# Substitutions in a nanobody against a CheW-like protein

Target, a CheW-like domain-containing protein from Desulfobacterales: MKLFVFKSKDEFIGIESDYVHRIIDDSKVTQVPLTPEPYTGLLYHRGELFDVINMQLLLGYQADGSAEPNRIIILKWLDKKLAVIPDEITGMIWIDDEAESKNEYYHENHKIRLIRPDYIWKKLSELSYGPHKI

Starting nanobody: QVQLVESGGGLVQAGGSLRLSCTASGRTSGLYSMAWFRQAPGKEREFLATVRWSDGSTYYMDSVKGRFTISRDKGKNTVYLQMDSLKPEDTAVYYCTAGFTVLISDSYWGQGTQVTVSS

Predicted structure:
């Protein structure tokens, strides 16, 4: 299995490479108030509009004052326009099919948590409705 | 399953005003927000303003703040964009959107209405 690996706080996060469309640098994200904290803003890229999400905050970590997100990972999953901000990009790795536990893999003495785009989508949907959720 | 119909576009002289409206119909239960975007010829689509459906809270991009006012009528499922002090640079197709989540890119879109501002 080929994973794209990045760091969020003290965790290594792996996303299957088939869900990674593009990594871009020095992108301008337009902030949108009235949105929950993990939502960072909007990104225009090659004529398309993406919702940009801070992975550290999505995973429940508190903001640590990271001043400059230098990289944005644009995802490809269904027709959803999602992008995520990591703390630090590690790179691509090959990993054995066997997991240490559910959605956890071990590579070169590091535990890697596998996250799929449907998990990200579900977390954001839970934030969107608040007390009005049906 | 949601249909959006914009209206109120047209030709106006610089310094003039227009009011756009957009009505959402169909399965509108759980409507989270409505917003306005525009696209000028040869340019990327631009976010302008949004209103949260539950409490009417608003946000405006700096390019239109103070000149444009977004508002809503919950009873009519309608959002408005009052555009004052119009400039030739405001010439574009204006789109309304209806969202059921915080994800603006995952919204229903209207067909657009043309606004042309002559000098």
């Amino acid at each position: 299995m080929k994973l794209f690996v990045f760091k969020s706080k003290d965790e290594f996060i792996g996303i299957e490479s088939d869900y990674v469309h593009r990594i871009i640098d020095d992108s301008k994200v337009t902030q949108v108030p009235l949105t929950p904290e993990p939502y960072t803003g909007l990104l225009y890229h090659r004529g398309e509009l993406f919702d940009v999400i801070n992975m550290q905050l999505l995973l429940g970590y508190q903001a640590d004052g990271s001043a400059e997100p230098n990289r944005i990972i644009i995802l490809k999953w269904l027709d959803k326009k999602l992008a995520v901000i990591p703390d630090e990009i590690t790179g691509m790795i090959w990993i054995d099919d066997e997991a240490e536990s559910k959605n956890e893999y071990y590579h070169e003495n590091h535990k890697i948590r596998l996250i799929r785009p449907d998990y990200i989508w579900k977390k954001l949907s839970e934030l969107s409705y608040g007390p009005h959720k049906i | 399953q949601v249909q959006l119909v914009e209206s109120g576009g047209g030709l106006v002289q610089a310094g003039g005003s227009l009011r756009l409206s957009c009505t959402a119909s169909g399965r509108t239960s759980g409507l989270y927000s409505m917003a306005w975007f525009r696209q000028a010829p040869g340019k990327e689509r631009e976010f302008l303003a949004t209103v949260r459906w539950s409490d009417g809270s608003t946000y405006y991009m700096d390019s239109v703040k103070g000149r444009f006012t977004i508002s809503r009528d919950k009873g009519k499922n309608t959002v408005y964009l009052q555009m004052d002090s119009l400039k030739p640079e405001d010439t574009a197709v204006y789109y309304c959107t209806a969202g059921f989540t915080v994800l603006i890119s995952d919204s229903y879109w209207g067909q657009g209405t043309q606004v042309t501002v002559s000098s």

At the starting site, the binder's CDR3 loop meets a hydrophobic patch that includes target Y39, L82, W121 and L124, and hydrogen-bonds to target D51. CDR1 and CDR2 reach target L34, while the framework covers target L42, Y44 and L49.

All structures and outcomes here come from comparing computed predictions, and none is measured. Numbering runs sequentially along each chain, without an antibody scheme. Each candidate alters the binder and is compared with the parent, the best design so far, which stays in place unless beaten.

## G30→I + L103→R

Problem: G30 has no lasting contact, while L103 nestles among target Y39, D51, L82, W121 and L124. Would G30→I + L103→R tighten or loosen the grip?

Solution: Loosen it greatly, the prediction says. No reliable binding arrangement emerges. Burying arginine's charge in a mostly hydrophobic pocket is probably costly, even beside target D51.

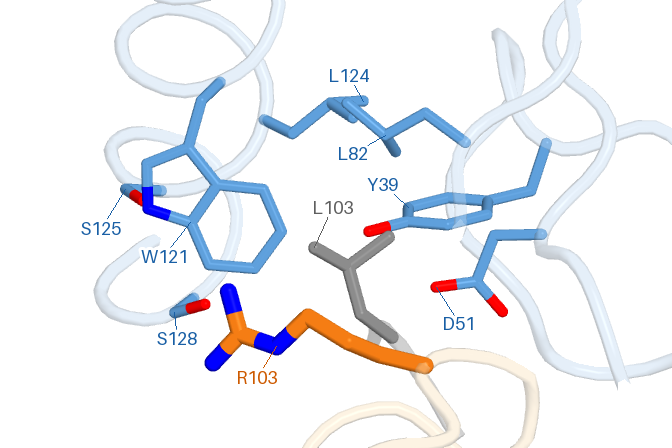
L103→R is shown near target Y39, D51 and W121, with the old side chain gray, the new one orange and target residues blue. In every panel, a dashed line is a polar contact in that particular model; the text counts only contacts that most of the models share.

## G30→S + S57→D

Problem: G30 makes no regular contact, and S57 in CDR2 rests against target L34. Does G30→S + S57→D strengthen binding?

Solution: No, predicted binding gets weaker. The binder's placement becomes uncertain. Aspartate may be poorly suited beside leucine, or CDR1 may need glycine's flexibility.

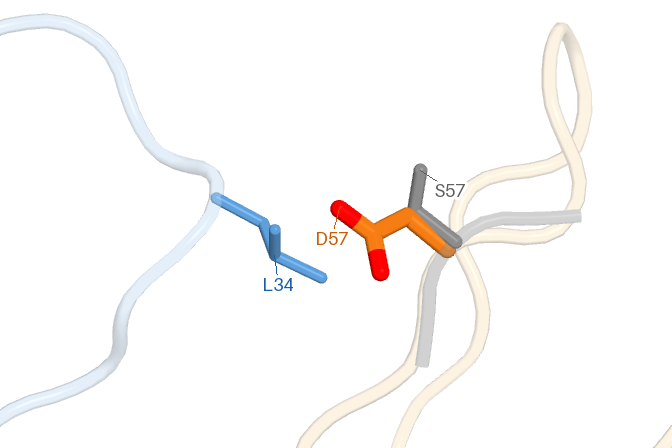
S57→D is shown beside target L34.

## S29→T + L103→T

Problem: S29 in CDR1 lacks a stable partner, and L103 fills the target's hydrophobic pocket. Is S29→T + L103→T an improvement or a regression?

Solution: A large predicted regression. The complex cannot be modelled with confidence. Threonine, shorter and more polar than leucine, probably underfills the pocket.

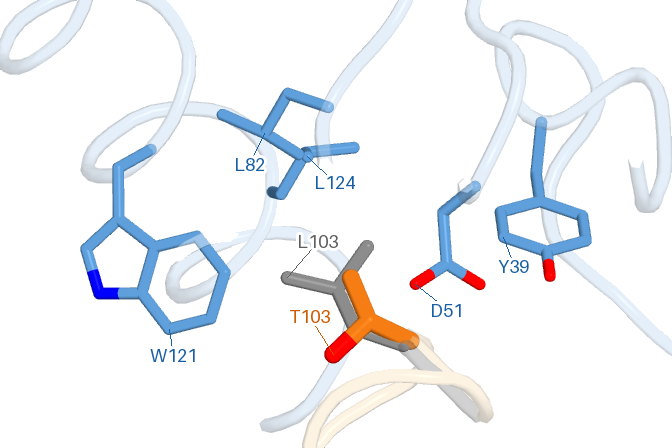
L103→T is shown among target Y39, L82, W121 and L124.

## V102→I + S107→W

Problem: In CDR3, V102 touches target P36 and S128, forming a backbone hydrogen bond to the latter. S107 has no consistent contact. Would you expect V102→I + S107→W to loosen the hold?

Solution: No, the modelled hold tightens, and this candidate becomes the parent. I102 keeps the hydrogen bond and contacts target P36, Y39 and L124. Its extra carbon plausibly covers more of the hydrophobic patch. W107 finds no steady partner, though it may still contribute.

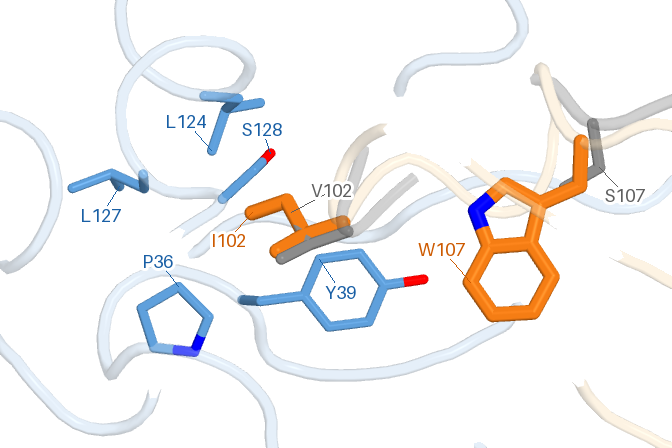
V102→I + S107→W is shown with target P36, Y39, L124 and S128.

## I104→F + S105→T

Problem: I104 lies against target V32 and L42, and S105 against target K81. Both make backbone hydrogen bonds to target D51, and serine's hydroxyl adds another. Is binding diminished by I104→F + S105→T?

Solution: Yes, predicted binding is sharply diminished. No dependable pose remains. The phenyl ring may be too bulky here, but its effect cannot be separated from threonine's.

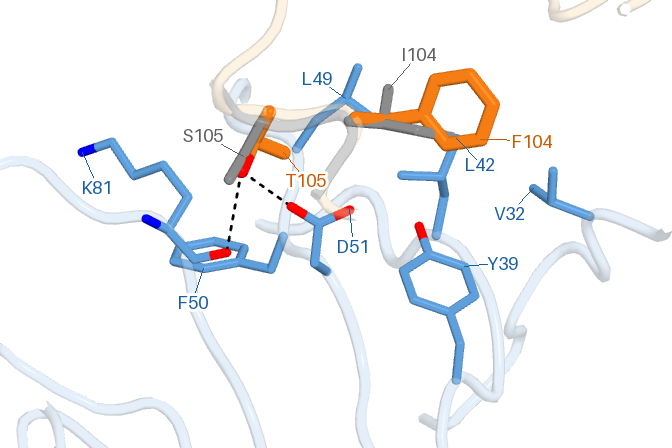
I104→F + S105→T is shown with target V32, L42, D51 and K81.

## Y32→R + D106→G

Problem: Y32 in CDR1 hydrogen-bonds to the backbone of target L34 and touches target S128. D106 forms a salt bridge with target K80. How does Y32→R + D106→G compare with the parent?

Solution: It is expected to underperform by far. Its position on the target is unresolved. Glycine cannot form the salt bridge, and losing the tyrosine ring may add to the cost.

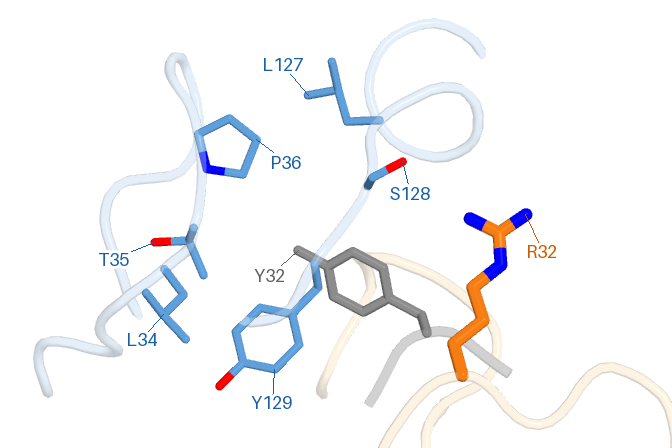
Y32→R is shown near target L34 and S128.

## Y59→T + F100→D

Problem: Y59 in CDR2 covers target P33 and L34, while F100 in CDR3 only grazes target S128. Would Y59→T + F100→D tighten or loosen the grip?

Solution: Tighten it, as computed, making this the new parent. T59 still touches target P33, and D100 hydrogen-bonds to target Y129, backbone to backbone. The binder shifts, bringing its S33 against target Y129 and its Q39 against target Y44. Removing two bulky rings may let it settle more favorably.

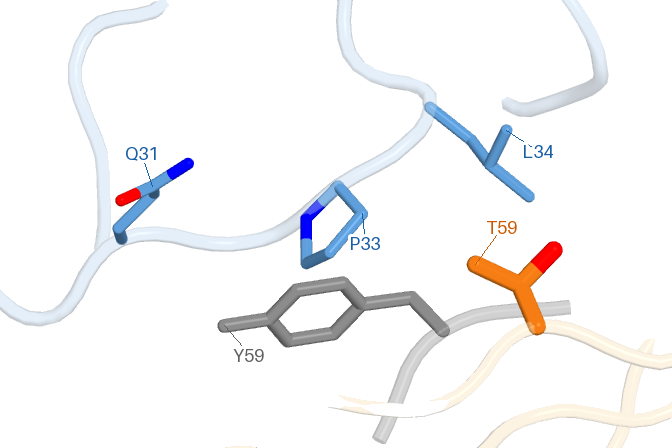
Y59→T is shown beside target Q31, P33 and L34.

## D100→F + I102→V

Problem: D100 pairs with the backbone of target Y129, and I102 now contacts target T35, P36, Y39, L124 and L127. Does D100→F + I102→V strengthen binding?

Solution: No, modelled binding weakens. The pose moves, F100 loses the backbone bond, and V102 no longer reaches target L124 or L127. A regained hydrogen bond to target S128 apparently does not compensate.

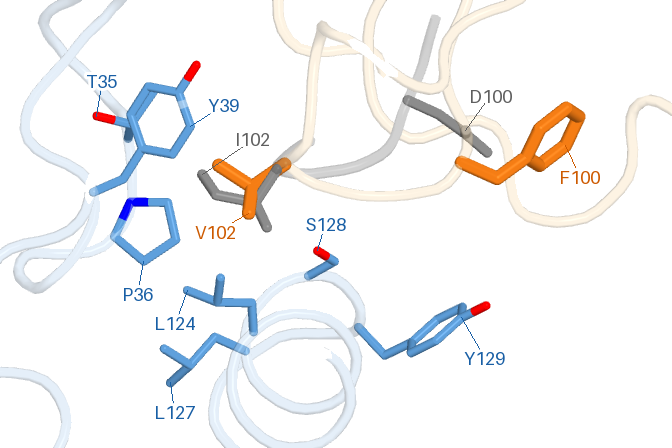
D100→F + I102→V is shown with target Y39, L124, L127 and Y129.

## D100→W + I104→V

Problem: D100 bonds to target Y129, while I104 sits among target V32, Y39, L42 and Y129. Is D100→W + I104→V an improvement or a regression?

Solution: A steep regression in predicted binding. In a shifted pose, W100 merely brushes target S128. V104 keeps its backbone bond to target D51 but packs only against target L42. Lost contact with target Y129 probably matters.

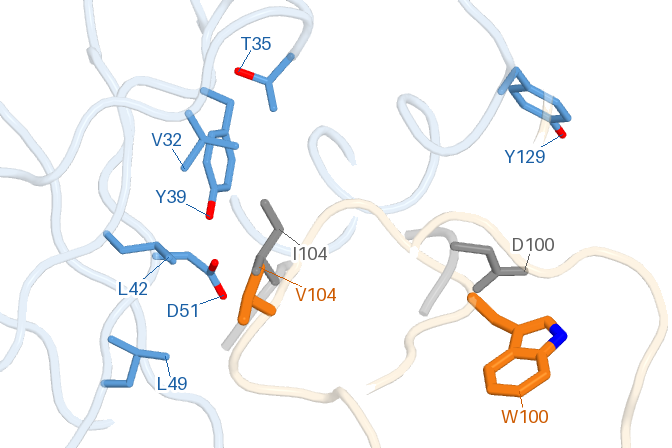
D100→W + I104→V is shown with target V32, Y39, L42 and Y129.

## I104→K + D106→Y

Problem: I104 occupies the nonpolar surface around target L42, and D106 pairs with target K80. Would you expect I104→K + D106→Y to loosen the hold?

Solution: Yes, the computed hold loosens greatly. No trustworthy arrangement is found. The pair puts a charge among hydrophobic side chains and removes a salt bridge, either of which could be responsible.

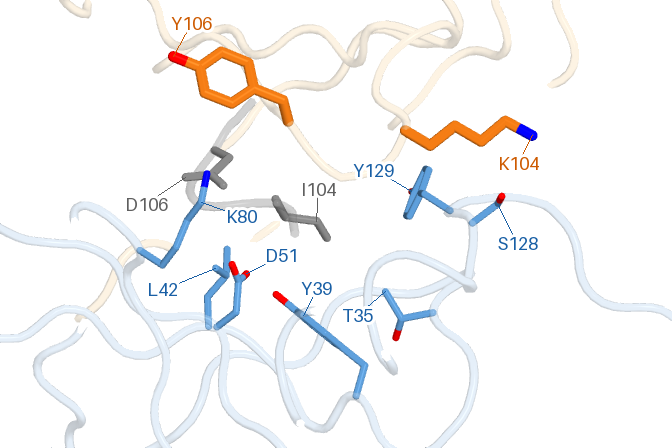
I104→K + D106→Y is overlaid on the parent's pose, near target Y39, L42 and K80.

## D100→F + S105→Y

Problem: D100 bonds to target Y129. S105 touches target L49 and F50 and hydrogen-bonds to target D51. Is binding diminished by D100→F + S105→Y?

Solution: Yes, severely, in the prediction. The binder has no clear placement. Tyrosine probably overcrowds serine's small space, and F100 may again disrupt the backbone pairing.

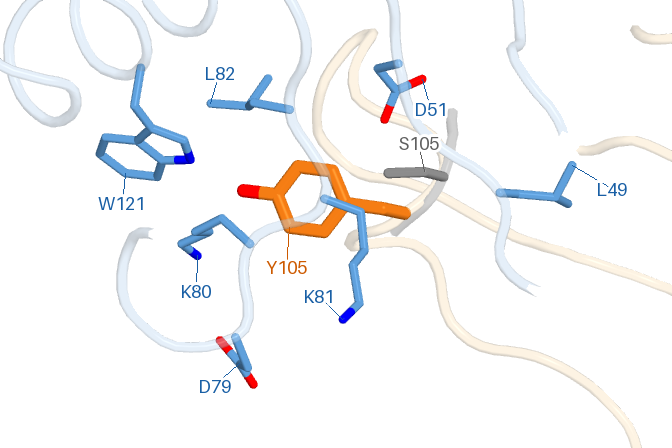
S105→Y is shown near target L49, D51 and K81.

## S33→Y + S105→T

Problem: S33 in CDR1 touches target Y129, and S105 lies by target L49 and F50, bonding to target D51. How does S33→Y + S105→T compare with the parent?

Solution: It is predicted to outperform the parent, and replaces it. Y33 spans target Y129 and G130. T105 keeps the hydrogen bonds and packs against target L49, F50, D51 and K81. Both plausibly bury more surface. Threonine's acceptance here points to F104 in the earlier I104→F + S105→T loss, although the parents differ.

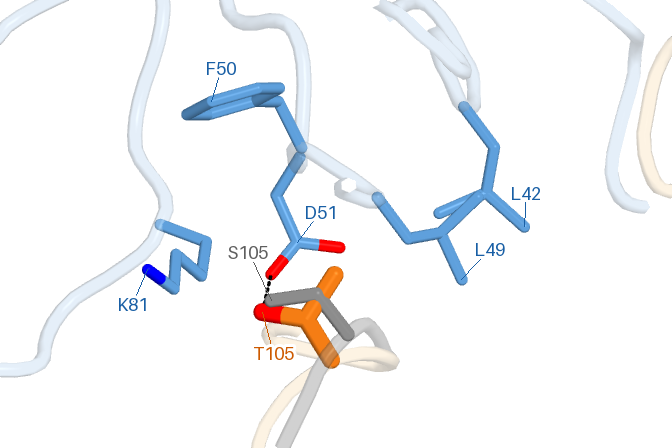
S105→T is shown with target L49, F50, D51 and K81.

## T50→N + T105→I

Problem: T50 in CDR2 rests on target Y129, and the T105 hydroxyl bonds to target D51. Would T50→N + T105→I tighten or loosen the grip?

Solution: Loosen it substantially, as modelled. N50 trades packing for a hydrogen bond to target Y129. I105 keeps the packing and backbone bond but has no hydroxyl, probably leaving target D51 short of a polar partner.

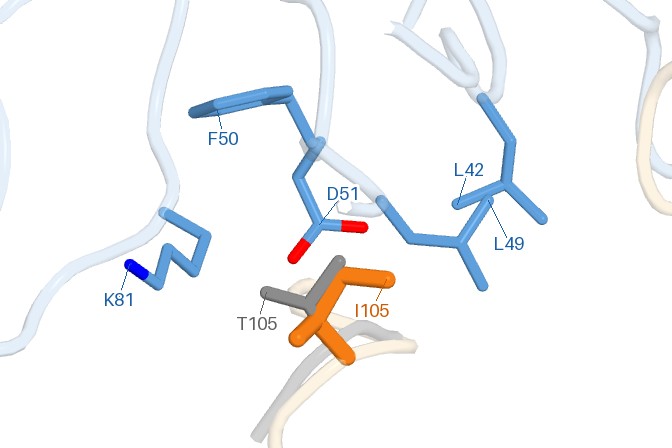
T105→I is shown with target L42, L49 and D51.

## D100→T + L103→P

Problem: D100 bonds to target Y129, and L103 now contacts target D51 and L124. Does D100→T + L103→P strengthen binding?

Solution: No, predicted binding gets much weaker. No convincing complex results. Proline may distort the CDR3 backbone just before the stretch that bonds to target D51, and T100 may also cost something.

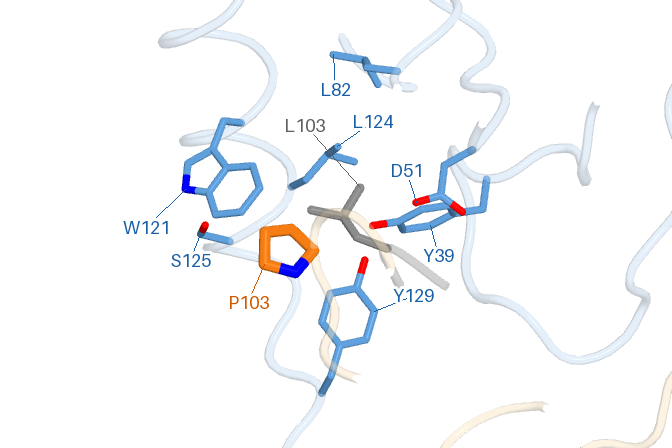
L103→P is shown among target Y39, D51 and L124.

## Y33→H + T50→K

Problem: Y33 and T50 both press on target Y129, with Y33 also reaching target G130. Is Y33→H + T50→K an improvement or a regression?

Solution: A major computed regression. H33 retains only target Y129, while K50 instead hydrogen-bonds to the backbone of target P33. These more polar side chains probably enclose the target's tyrosine less well.

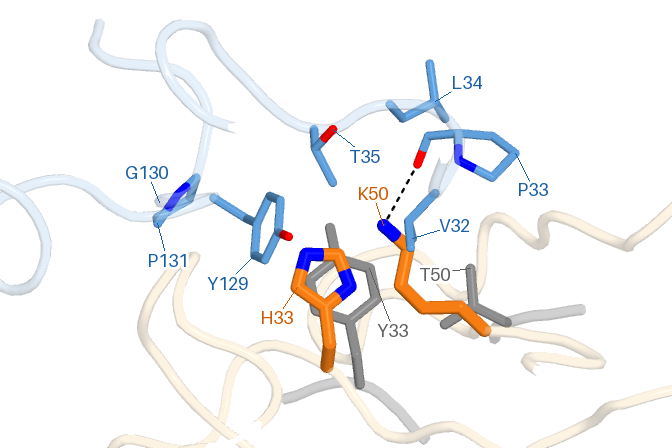
Y33→H + T50→K is shown with target P33, Y129 and G130.

## D100→T + T105→S

Problem: D100 bonds to target Y129, and T105 fits against target L49, F50, D51 and K81. Would you expect D100→T + T105→S to loosen the hold?

Solution: Yes, the predicted hold is far looser. T100 loses the backbone bond and only skims target S128. S105 bonds to target D51 and K81 but leaves target L49 and F50. Either loss could explain the drop.

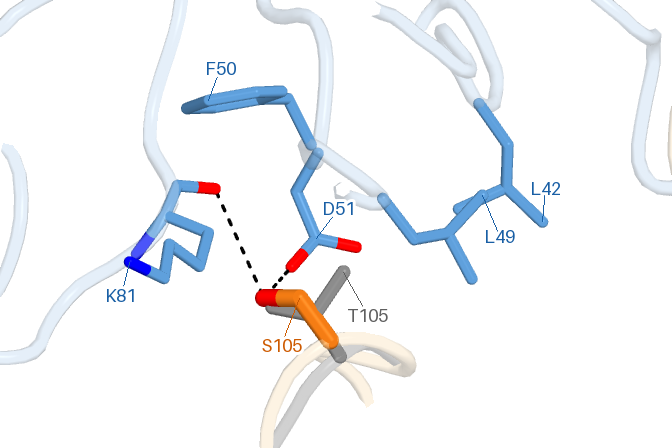
T105→S is shown with target L49, F50, D51 and K81.

## What this target wants

The best design carries V102→I + S107→W, Y59→T + F100→D and S33→Y + S105→T. Its interface is confidently modelled, and its predicted binding is far better than the starting nanobody's.

Final sequence: QVQLVESGGGLVQAGGSLRLSCTASGRTSGLYYMAWFRQAPGKEREFLATVRWSDGSTTYMDSVKGRFTISRDKGKNTVYLQMDSLKPEDTAVYYCTAGDTILITDWYWGQGTQVTVSS

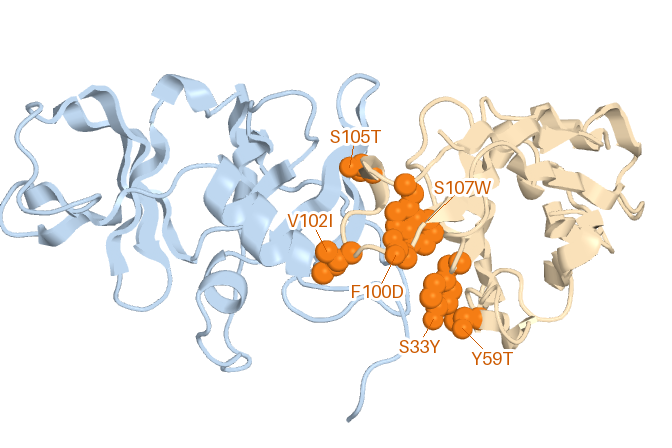
The final complex shows the target in pale blue and the binder in pale orange, with substituted side chains as orange spheres.

Because substitutions come in pairs, individual preferences are inferences. The predictions favor an aliphatic CDR3 core of I102, L103 and I104 against target Y39, L42 and L124. Next to it, they favor a small hydroxyl side chain at binder position 105, preferably threonine, for target D51, and an acid at 106 for target K80.

Around target Y129, they favor packing from binder Y33 and T50, with W107 also touching it in the final model. Aspartate fares best at binder position 100, though a backbone contact does not explain that side-chain preference.

The predictions disfavor charge, proline or shorter side chains in the aliphatic core, aromatic rings at binder positions 100, 104 and 105, and loss of the polar partners for target D51 and K80.